# Side-chain swaps in a nanobody against an Acidobacteriota DNA-binding protein

The target is a DNA-binding protein from Acidobacteriota, possibly a single domain of it.

Target sequence: MNPAADWLKQAERDLAAASDSAANGHHEWAAFQAQQCAEKAVKALVQALHGTVLGHAITEILRGLPTSVPVPATLFDNAYELDKVYVMGCYRNEFASGWPADYFTEKTSRELFAHAKQVLEFCRSQIP

Starting nanobody, numbered sequentially: EVQLQASGGGFVQPGGSLRLSCAASGYTSSIKAMGWFRQAPGKEREFVSAIDWDDGTTTYYADSVKGRFTISRDNSKNTVYLQMNSLRAEDTATYYCAPSSLSVILPREESYSYWGQGTQVTVSS

This is the structural model for those sequences.
């Protein structure tokens, strides 16, 4: 049984879904799916280290990794942007002008996709 | 800032049971998990179990104690318990509890801080 591989597979499916959502103009869904990809990727890495994740904040999960995992400084920047998406999704009514969709653009979804891909690739590289 | 009091140790025969308690006081708002470790004479401290501090729904056990030990938390208290059943001679050790402020549970002592006094568990005939 390889729980880390299962989480990585789910993360890859979420990233593919983000691409599809963005192609159809559903940038809020693309943003959410990008965040889900990265969250599952860090969960996979923690599983490979024989641990478990607490909470959903990707930046905080990365900070909890042992120093033997060489997390690049830029990855924290990627994670920070993705964490904003999770917060927005939890508090849908915090947008002053209405729906979360009004706050996500093609540029936003493209950037979040790239951030999620960086997190996924790093986590995959650290899992044997 | 945070103070931990581990208690409940004692002498017990093989196959017996003990329940350890870990009471936290002081500045507890940064705690995200509570872990139990143990150290036998001449050995390194090893991970035993850990539990999510918020609601106790996430638990983790070392393979050597899985199925025999149960970690739990009292929702109304700053206290974590370790129910130890089917005790064996190799469970003899000083048991320590320690909090973590990290968003992961890892079986590594470096992830925990503010180590309190331990409680002795001795399993012998």
């Amino acid at each position: 049984m390889n729980p880390a591989a299962d989480w990585l597979k789910q993360a890859e499916r979420d990233l593919a879904a983000a691409s599809d959502s963005a192609a159809n103009g559903h940038h809020e869904w693309a943003a959410f799916q990008a965040q889900q990809c990265a969250e599952k990727a860090v969960k996979a890495l923690v599983q490979a280290l024989h641990g478990t994740v607490l909470g959903h904040a990707i930046t905080e999960i990365l900070r909890g990794l042992p120093t033997s995992v060489p997390v690049p400084a830029t990855l924290f920047d990627n994670a920070y942007e993705l964490d904003k998406v999770y917060v927005m999704g939890c508090y849908r009514n915090e947008f002053a002008s209405g729906w979360p969709a009004d706050y996500f653009t093609e540029k936003t979804s493209r950037e979040l996709f790239a951030h999620a891909k960086q997190v996924l690739e790093f986590c995959r590289s650290q899992i044997p | 800032e945070v103070q931990l009091q581990a208690s409940g140790g004692g002498f017990v025969q093989p196959g017996g049971s003990l329940r350890l308690s870990c009471a936290a006081s002081g500045y507890t708002s940064s705690i995200k998990a509570m872990g139990w470790f143990r150290q036998a004479p001449g050995k390194e401290r090893e991970f035993v179990s850990a539990i999510d501090w918020d609601d106790g729904t996430t638990t983790y056990y070392a393979d050597s104690v899985k199925g025999r030990f149960t970690i739990s938390r009292d929702n109304s208290k700053n206290t974590v318990y370790l129910q130890m059943n089917s005790l064996r001679a190799e469970d003899t050790a000083t048991y320590y509890c320690a909090p973590s402020s990290l968003s992961v549970i890892l079986p590594r002592e470096e992830s925990y801080s503010y180590w309190g006094q331990g409680t002795q568990v001795t399993v012998s005939s």

All structures and binding changes here are computed predictions, not measurements.

## Design 1: T58D and V104I

In the starting nanobody, our template, CDR2's T58 rests on target L54, and CDR3's V104 sits against target V46, I61 and G64. Predicted affinity goes down with these swaps, so the template stays.

I104 additionally reaches target V53 and L65, but D58 loses L54 and framework Y60 loses target G51. A carboxylate is a poor partner for leucine, though either swap could be responsible.

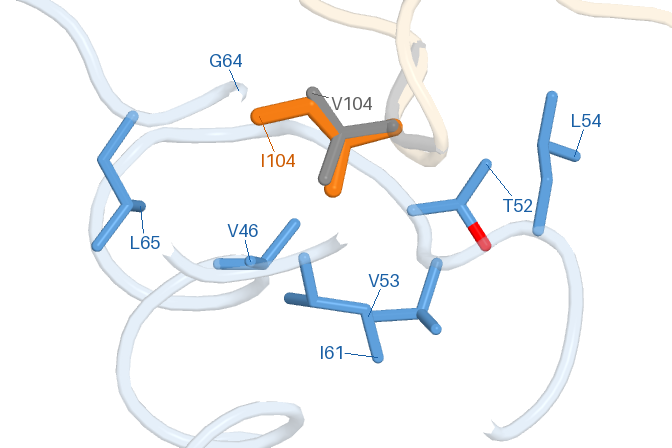
V104I near target V53, I61, G64 and L65, with the old side chain gray, the new one orange and target residues blue. These views use one predicted model apiece and draw its polar contacts as dashes; a bond that most other predictions lack is treated as absent in the text.

## Design 2: S103G

CDR3's S103 makes a backbone-to-backbone hydrogen bond with target L54 and touches E60 and I61. Binding-wise, the S103G variant is predicted to be about unchanged, and it is not kept.

Glycine retains the hydrogen bond and gives up the other contacts, suggesting that the serine side chain adds little.

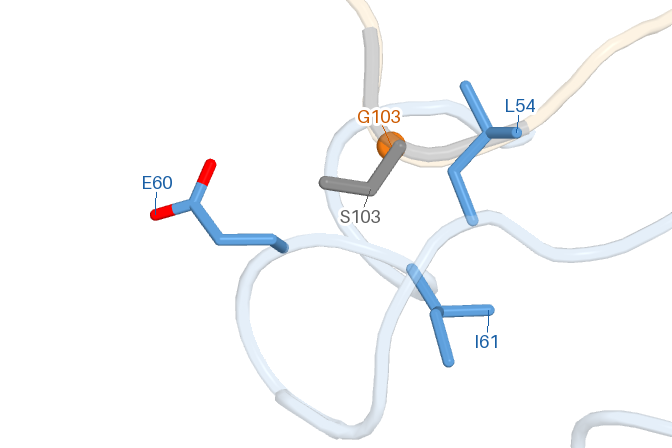
S103G beside target L54, E60 and I61.

## Design 3: A33L, S103G and L106M

CDR1's A33 only grazes target L54, S103 holds that residue's backbone, and CDR3's L106 brushes target L49, G51, G64 and P66. The model marks this as probably a much worse binder, and it is dropped.

It cannot place the nanobody reliably, so there are no contacts to read. Since S103G is tolerated alone, suspicion falls on A33L, L106M or the combination.

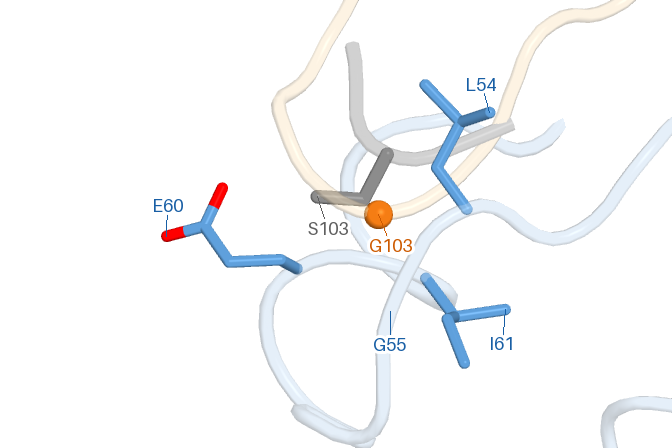
S103G with target L54, G55, E60 and I61.

## Design 4: S103M and R108F

S103 lies by target L54, E60 and I61, while CDR3's R108 leans on target P66. Predicted affinity goes up, and this becomes the template.

M103 keeps the backbone bond and lies against L54 and E60, while F108 touches both L49 and P66. Nanobody V104, L106 and E110 also pick up target V53, L49 and P66, respectively. Greasier side chains plausibly cover these nonpolar patches better, but the credit belongs to the pair.

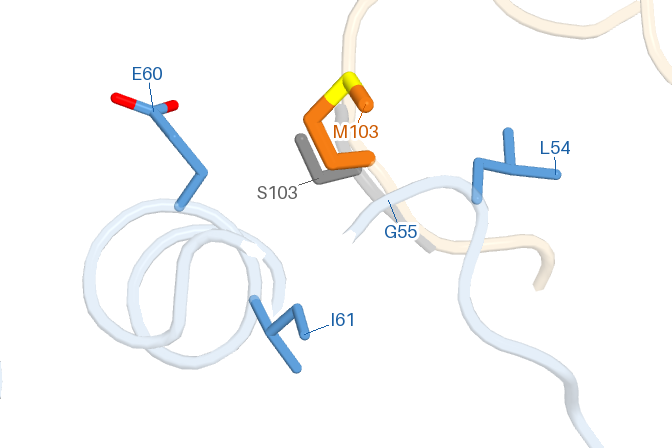
S103M next to target L54, G55, E60 and I61.

## Design 5: I105F

CDR3's I105 hydrogen-bonds backbone to backbone with target T52 and rests against T52 and L54. Binding-wise, I105F is predicted to be badly impaired, so isoleucine stays.

No trustworthy binding arrangement emerges. My guess is that the ring is too bulky to let the backbones pair, whereas β-branched isoleucine suits an extended chain.

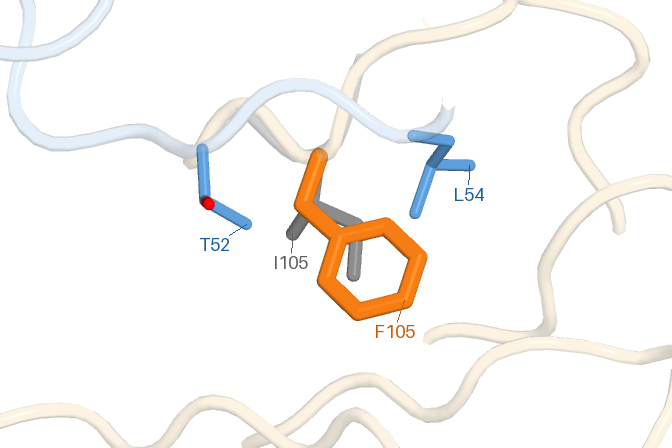
I105F alongside target T52 and L54.

## Design 6: V104D

Nanobody V104 nestles among target V53, I61 and G64. V104D comes out of the prediction as probably a far worse binder and is discarded.

The model again fails to settle on a complex. Burying aspartate here would likely strip water from a charge without offering it a partner.

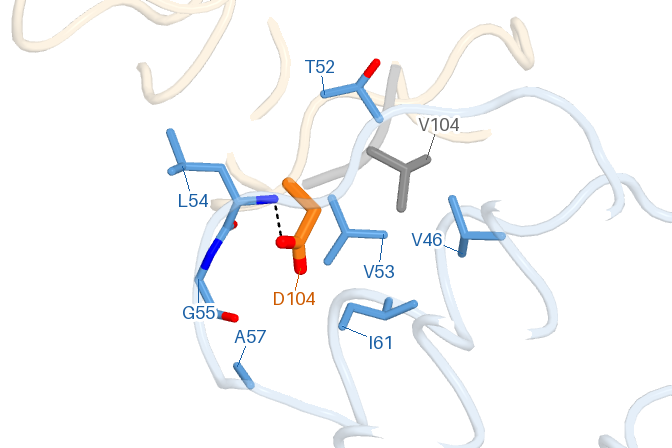
V104D amid target V46, V53, L54 and I61.

## Design 7: D52N

CDR2's D52 has only a glancing contact with target L54. Predicted affinity is essentially flat for D52N, and the template stands.

Asparagine touches L54 just as lightly. Removing the charge at this peripheral position seems to matter little by itself.

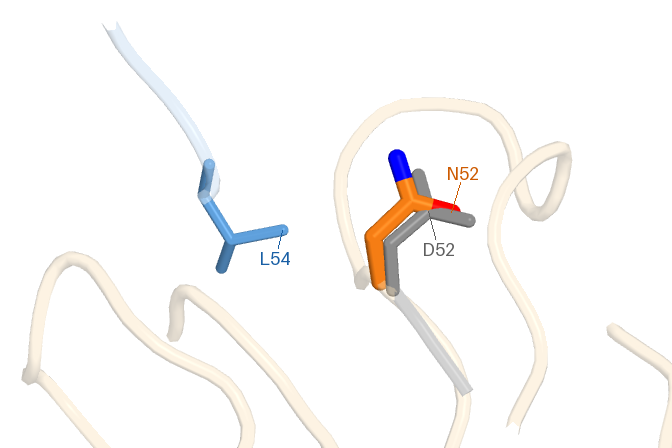
D52N near target L54.

## Design 8: G56S and L102K

CDR2's G56 has no consistent contact with the target, and CDR3's L102 lies against target G64. Binding-wise, the variant is modelled as about the same, and neither swap is retained here.

S56 stays clear of the target, K102 keeps G64, and nanobody D52 settles onto L54. Lysine's hydrocarbon stem can probably stand in for leucine while its charge faces water.

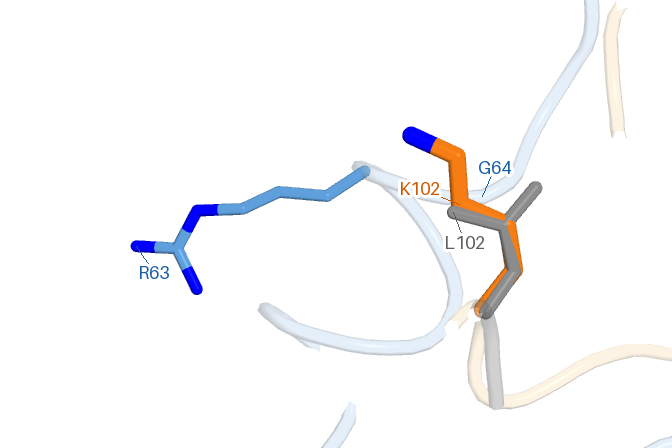
L102K beside target R63 and G64.

## Design 9: F108M

Nanobody F108 spans target L49 and P66. The prediction makes F108M probably a neutral change, so phenylalanine remains.

Methionine reaches the same residues. This patch appears to need a sizeable nonpolar group, though not necessarily a ring.

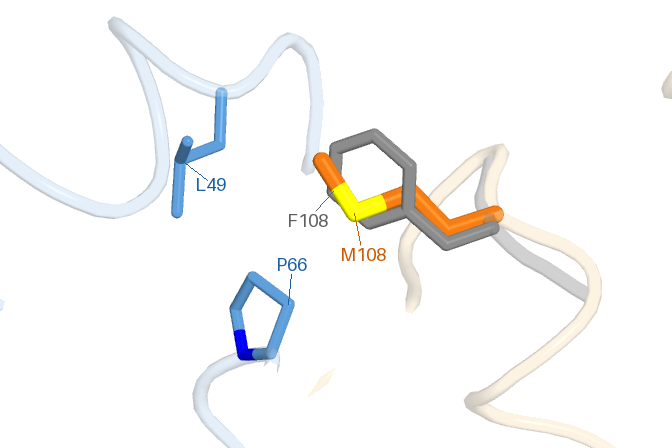
F108M by target L49 and P66.

## Design 10: F108G

This swap removes the nanobody side chain covering target L49 and P66 altogether. Predicted affinity drops, and the template is unchanged.

G108 makes no lasting target contact. Alongside the methionine result, that suggests covering the patch matters, although glycine may also loosen the loop.

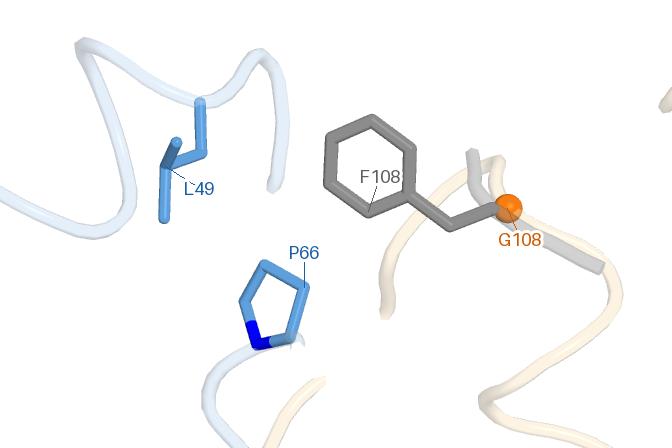
F108G with target L49 and P66.

## Design 11: T57S, M103S and V104I

CDR2's T57 has no regular target partner, M103 touches target L54 and E60, and V104 meets V53, I61 and G64. Binding-wise, this variant is predicted to be heavily impaired, and it is set aside.

S57 remains out of contact. S103 keeps the backbone bond and E60 but no longer covers L54, I104 adds L65, and nanobody E110 loses a hydrogen bond to target T67. Those losses may contribute, but the swaps cannot be separated here.

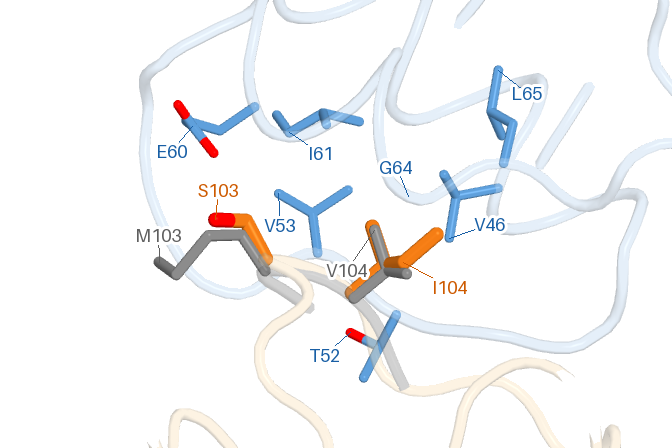
V104I and M103S near target V53, E60, I61, G64 and L65.

## Design 12: V104I

Here the only swap is at nanobody V104, whose neighbors are target V53, I61 and G64. The model rates it as probably a worse binder, so valine stays.

Isoleucine keeps those neighbors and adds L65, so the contacts don't explain the decline. The extra carbon may crowd a space that valine already fills.

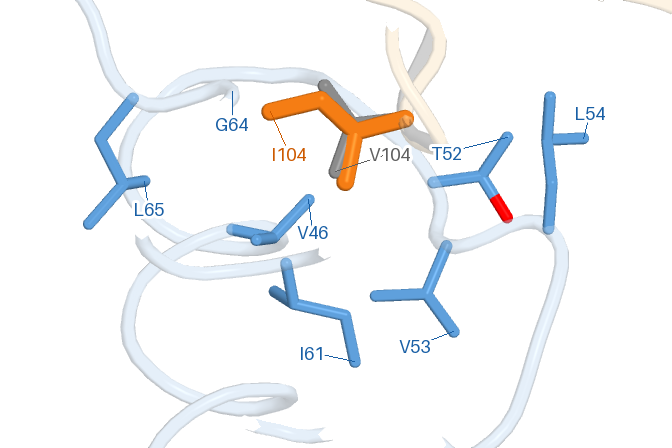
V104I among target V46, V53, I61, G64 and L65.

## Design 13: A33V, D52N and L102K

In the template, A33 makes no dependable target contact, D52 skims target L54, and L102 touches G64. Predicted affinity rises, and all three swaps enter the template.

V33 now grazes L54, N52 sits firmly against it, K102 retains G64, and nanobody Y60 gains target T52. A snugger fit around L54 is a plausible reason. D52N and L102K each appeared in neutral designs, which makes A33V a tempting explanation, but it is not isolated.

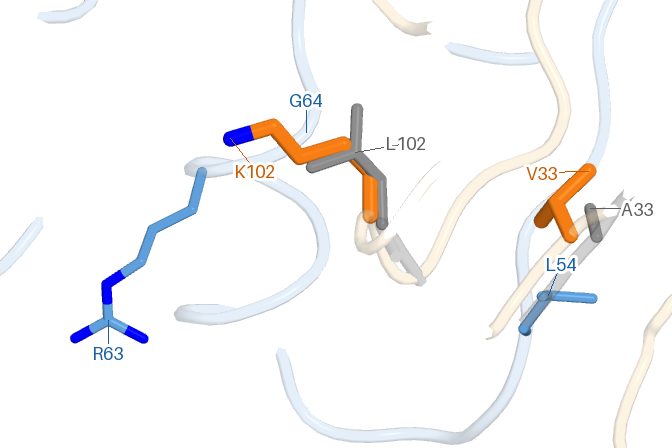
L102K and A33V with target L54, R63 and G64.

## Design 14: V104I

In the updated template, nanobody V104 still contacts target V53, I61 and G64. Binding-wise, V104I is predicted to be impaired, and it is left out.

Once more isoleucine adds L65 without benefit. The repeat in a different background supports a size limit at this position.

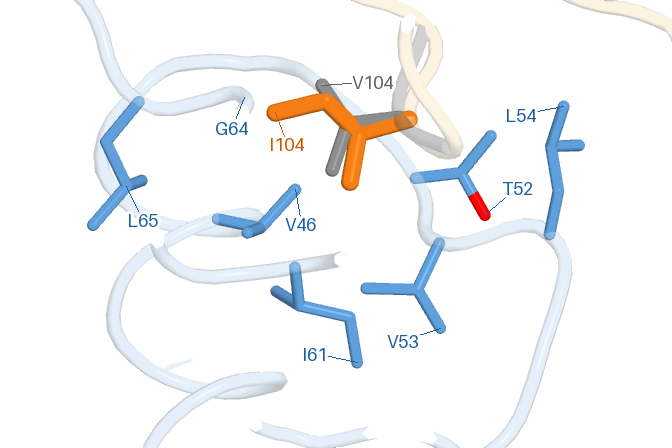
V104I facing target V53, I61, G64 and L65.

## Design 15: S111L

CDR3's S111 makes only faint contact with target G64. S111L is computed to be probably a better binder and becomes the template.

L111 itself just brushes G64, L65 and P66, but nanobody L106 now engages target V46 and L65. The benefit may be indirect, with the larger nonpolar side chain bracing the loop so that L106 seats better.

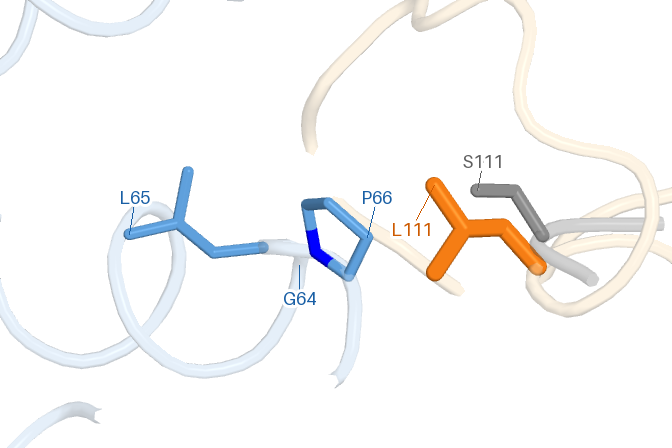
S111L near target G64, L65 and P66.

## Design 16: L106F and F108I

Nanobody L106 sits against target V46, L49 and L65, with F108 over L49 and P66. Predicted affinity falls, and the template holds.

F106 extends to H50, G51 and P66, while I108 loses L49. Nanobody Y60 and I105 stop resting against target T52, and V104 loses V53. The ring may pry its neighbors away, or isoleucine may lack reach, or both.

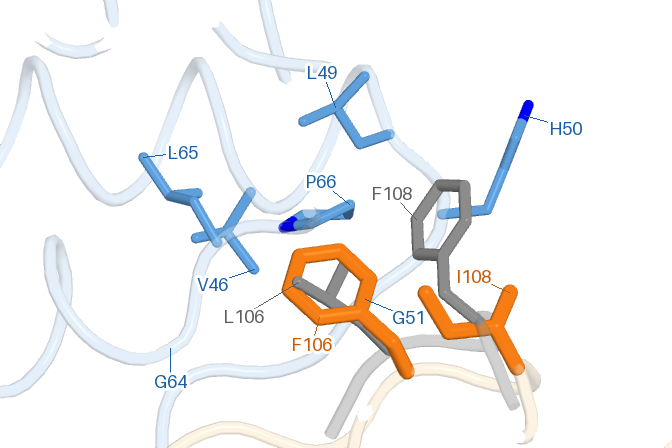
L106F and F108I around target V46, L49, H50, L65 and P66.

## Design 17: L111I

Nanobody L111 lightly touches target G64, L65 and P66. Binding-wise, L111I is predicted to be roughly unchanged, so leucine is kept.

I111 brushes only G64, and nanobody V104 loses target V53 at no clear cost. Nonpolar bulk seems to count for more than exact shape at 111.

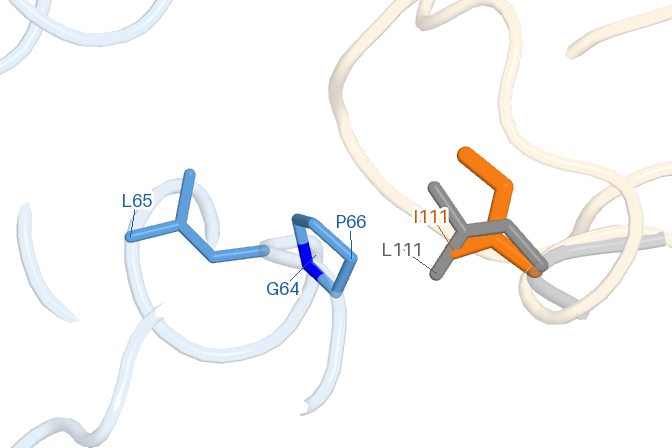
L111I beside target G64, L65 and P66.

## Design 18: V104I, P107Q and E110D

In CDR3, V104 meets target V53, I61 and G64, and P107 rests on H50. E110 lies along P66 and T67 and hydrogen-bonds to T67, including its backbone. The prediction is probably a much worse binder, and the design is dropped.

I104 adds L65 and Q107 hydrogen-bonds to the H50 backbone, but D110 falls out of contact. Nanobody L106 loses V46 and L65, and F108 loses L49. Beyond the known penalty for V104I, aspartate may be too short to reach T67, and removing proline may relax the loop.

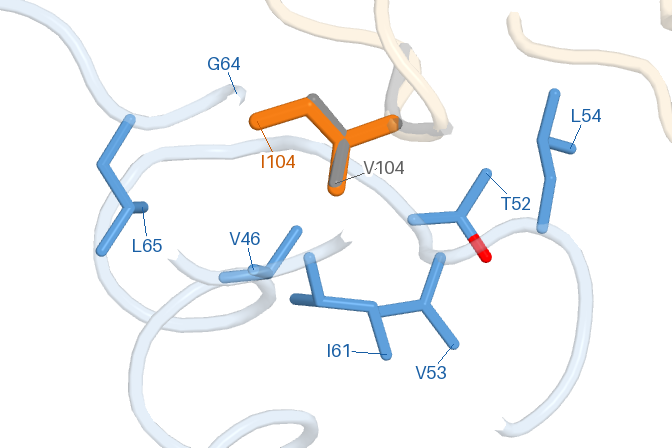
V104I surrounded by target V46, V53, I61, G64 and L65.

## The final template

The best overall is design 15, carrying A33V, D52N, L102K, S103M, R108F and S111L. It is predicted to bind far better than the start, with a confidently modelled interface.

Final sequence: EVQLQASGGGFVQPGGSLRLSCAASGYTSSIKVMGWFRQAPGKEREFVSAINWDDGTTTYYADSVKGRFTISRDNSKNTVYLQMNSLRAEDTATYYCAPSSKMVILPFEELYSYWGQGTQVTVSS

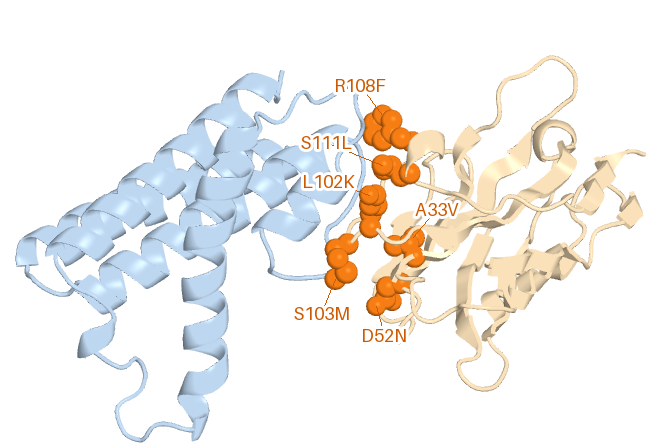
The whole final complex, with the target pale blue, the nanobody pale orange and side chains that differ from the start as orange spheres.

## What this target wants

The predictions favor a CDR3 that pairs its backbone with the target's T52–L54 loop through positions 103 and 105, with closely fitted nonpolar side chains around it. That means valine at 104 against target V53, I61 and G64, isoleucine at 105, and leucine at 106 against V46, L49 and L65. Position 108 needs something like phenylalanine or methionine to span target L49 and P66, and 111 does well with leucine or isoleucine.

At the edges, the favored design surrounds target L54 with V33, N52, T58 and M103, sets Y60 and P107 by target H50, and ties E110 to target T67. These preferences are less certain, since they rest on combined swaps or modelled contacts alone. Position 102 accepts leucine or lysine.

The predictions argue against aspartate or even isoleucine at 104, phenylalanine at 105 and glycine at 108. T58D, A33L, L106M, L106F, F108I, P107Q and E110D are suspect only through the combinations they appear in. On this surface, a side chain that touches more of the target does not necessarily fit it better.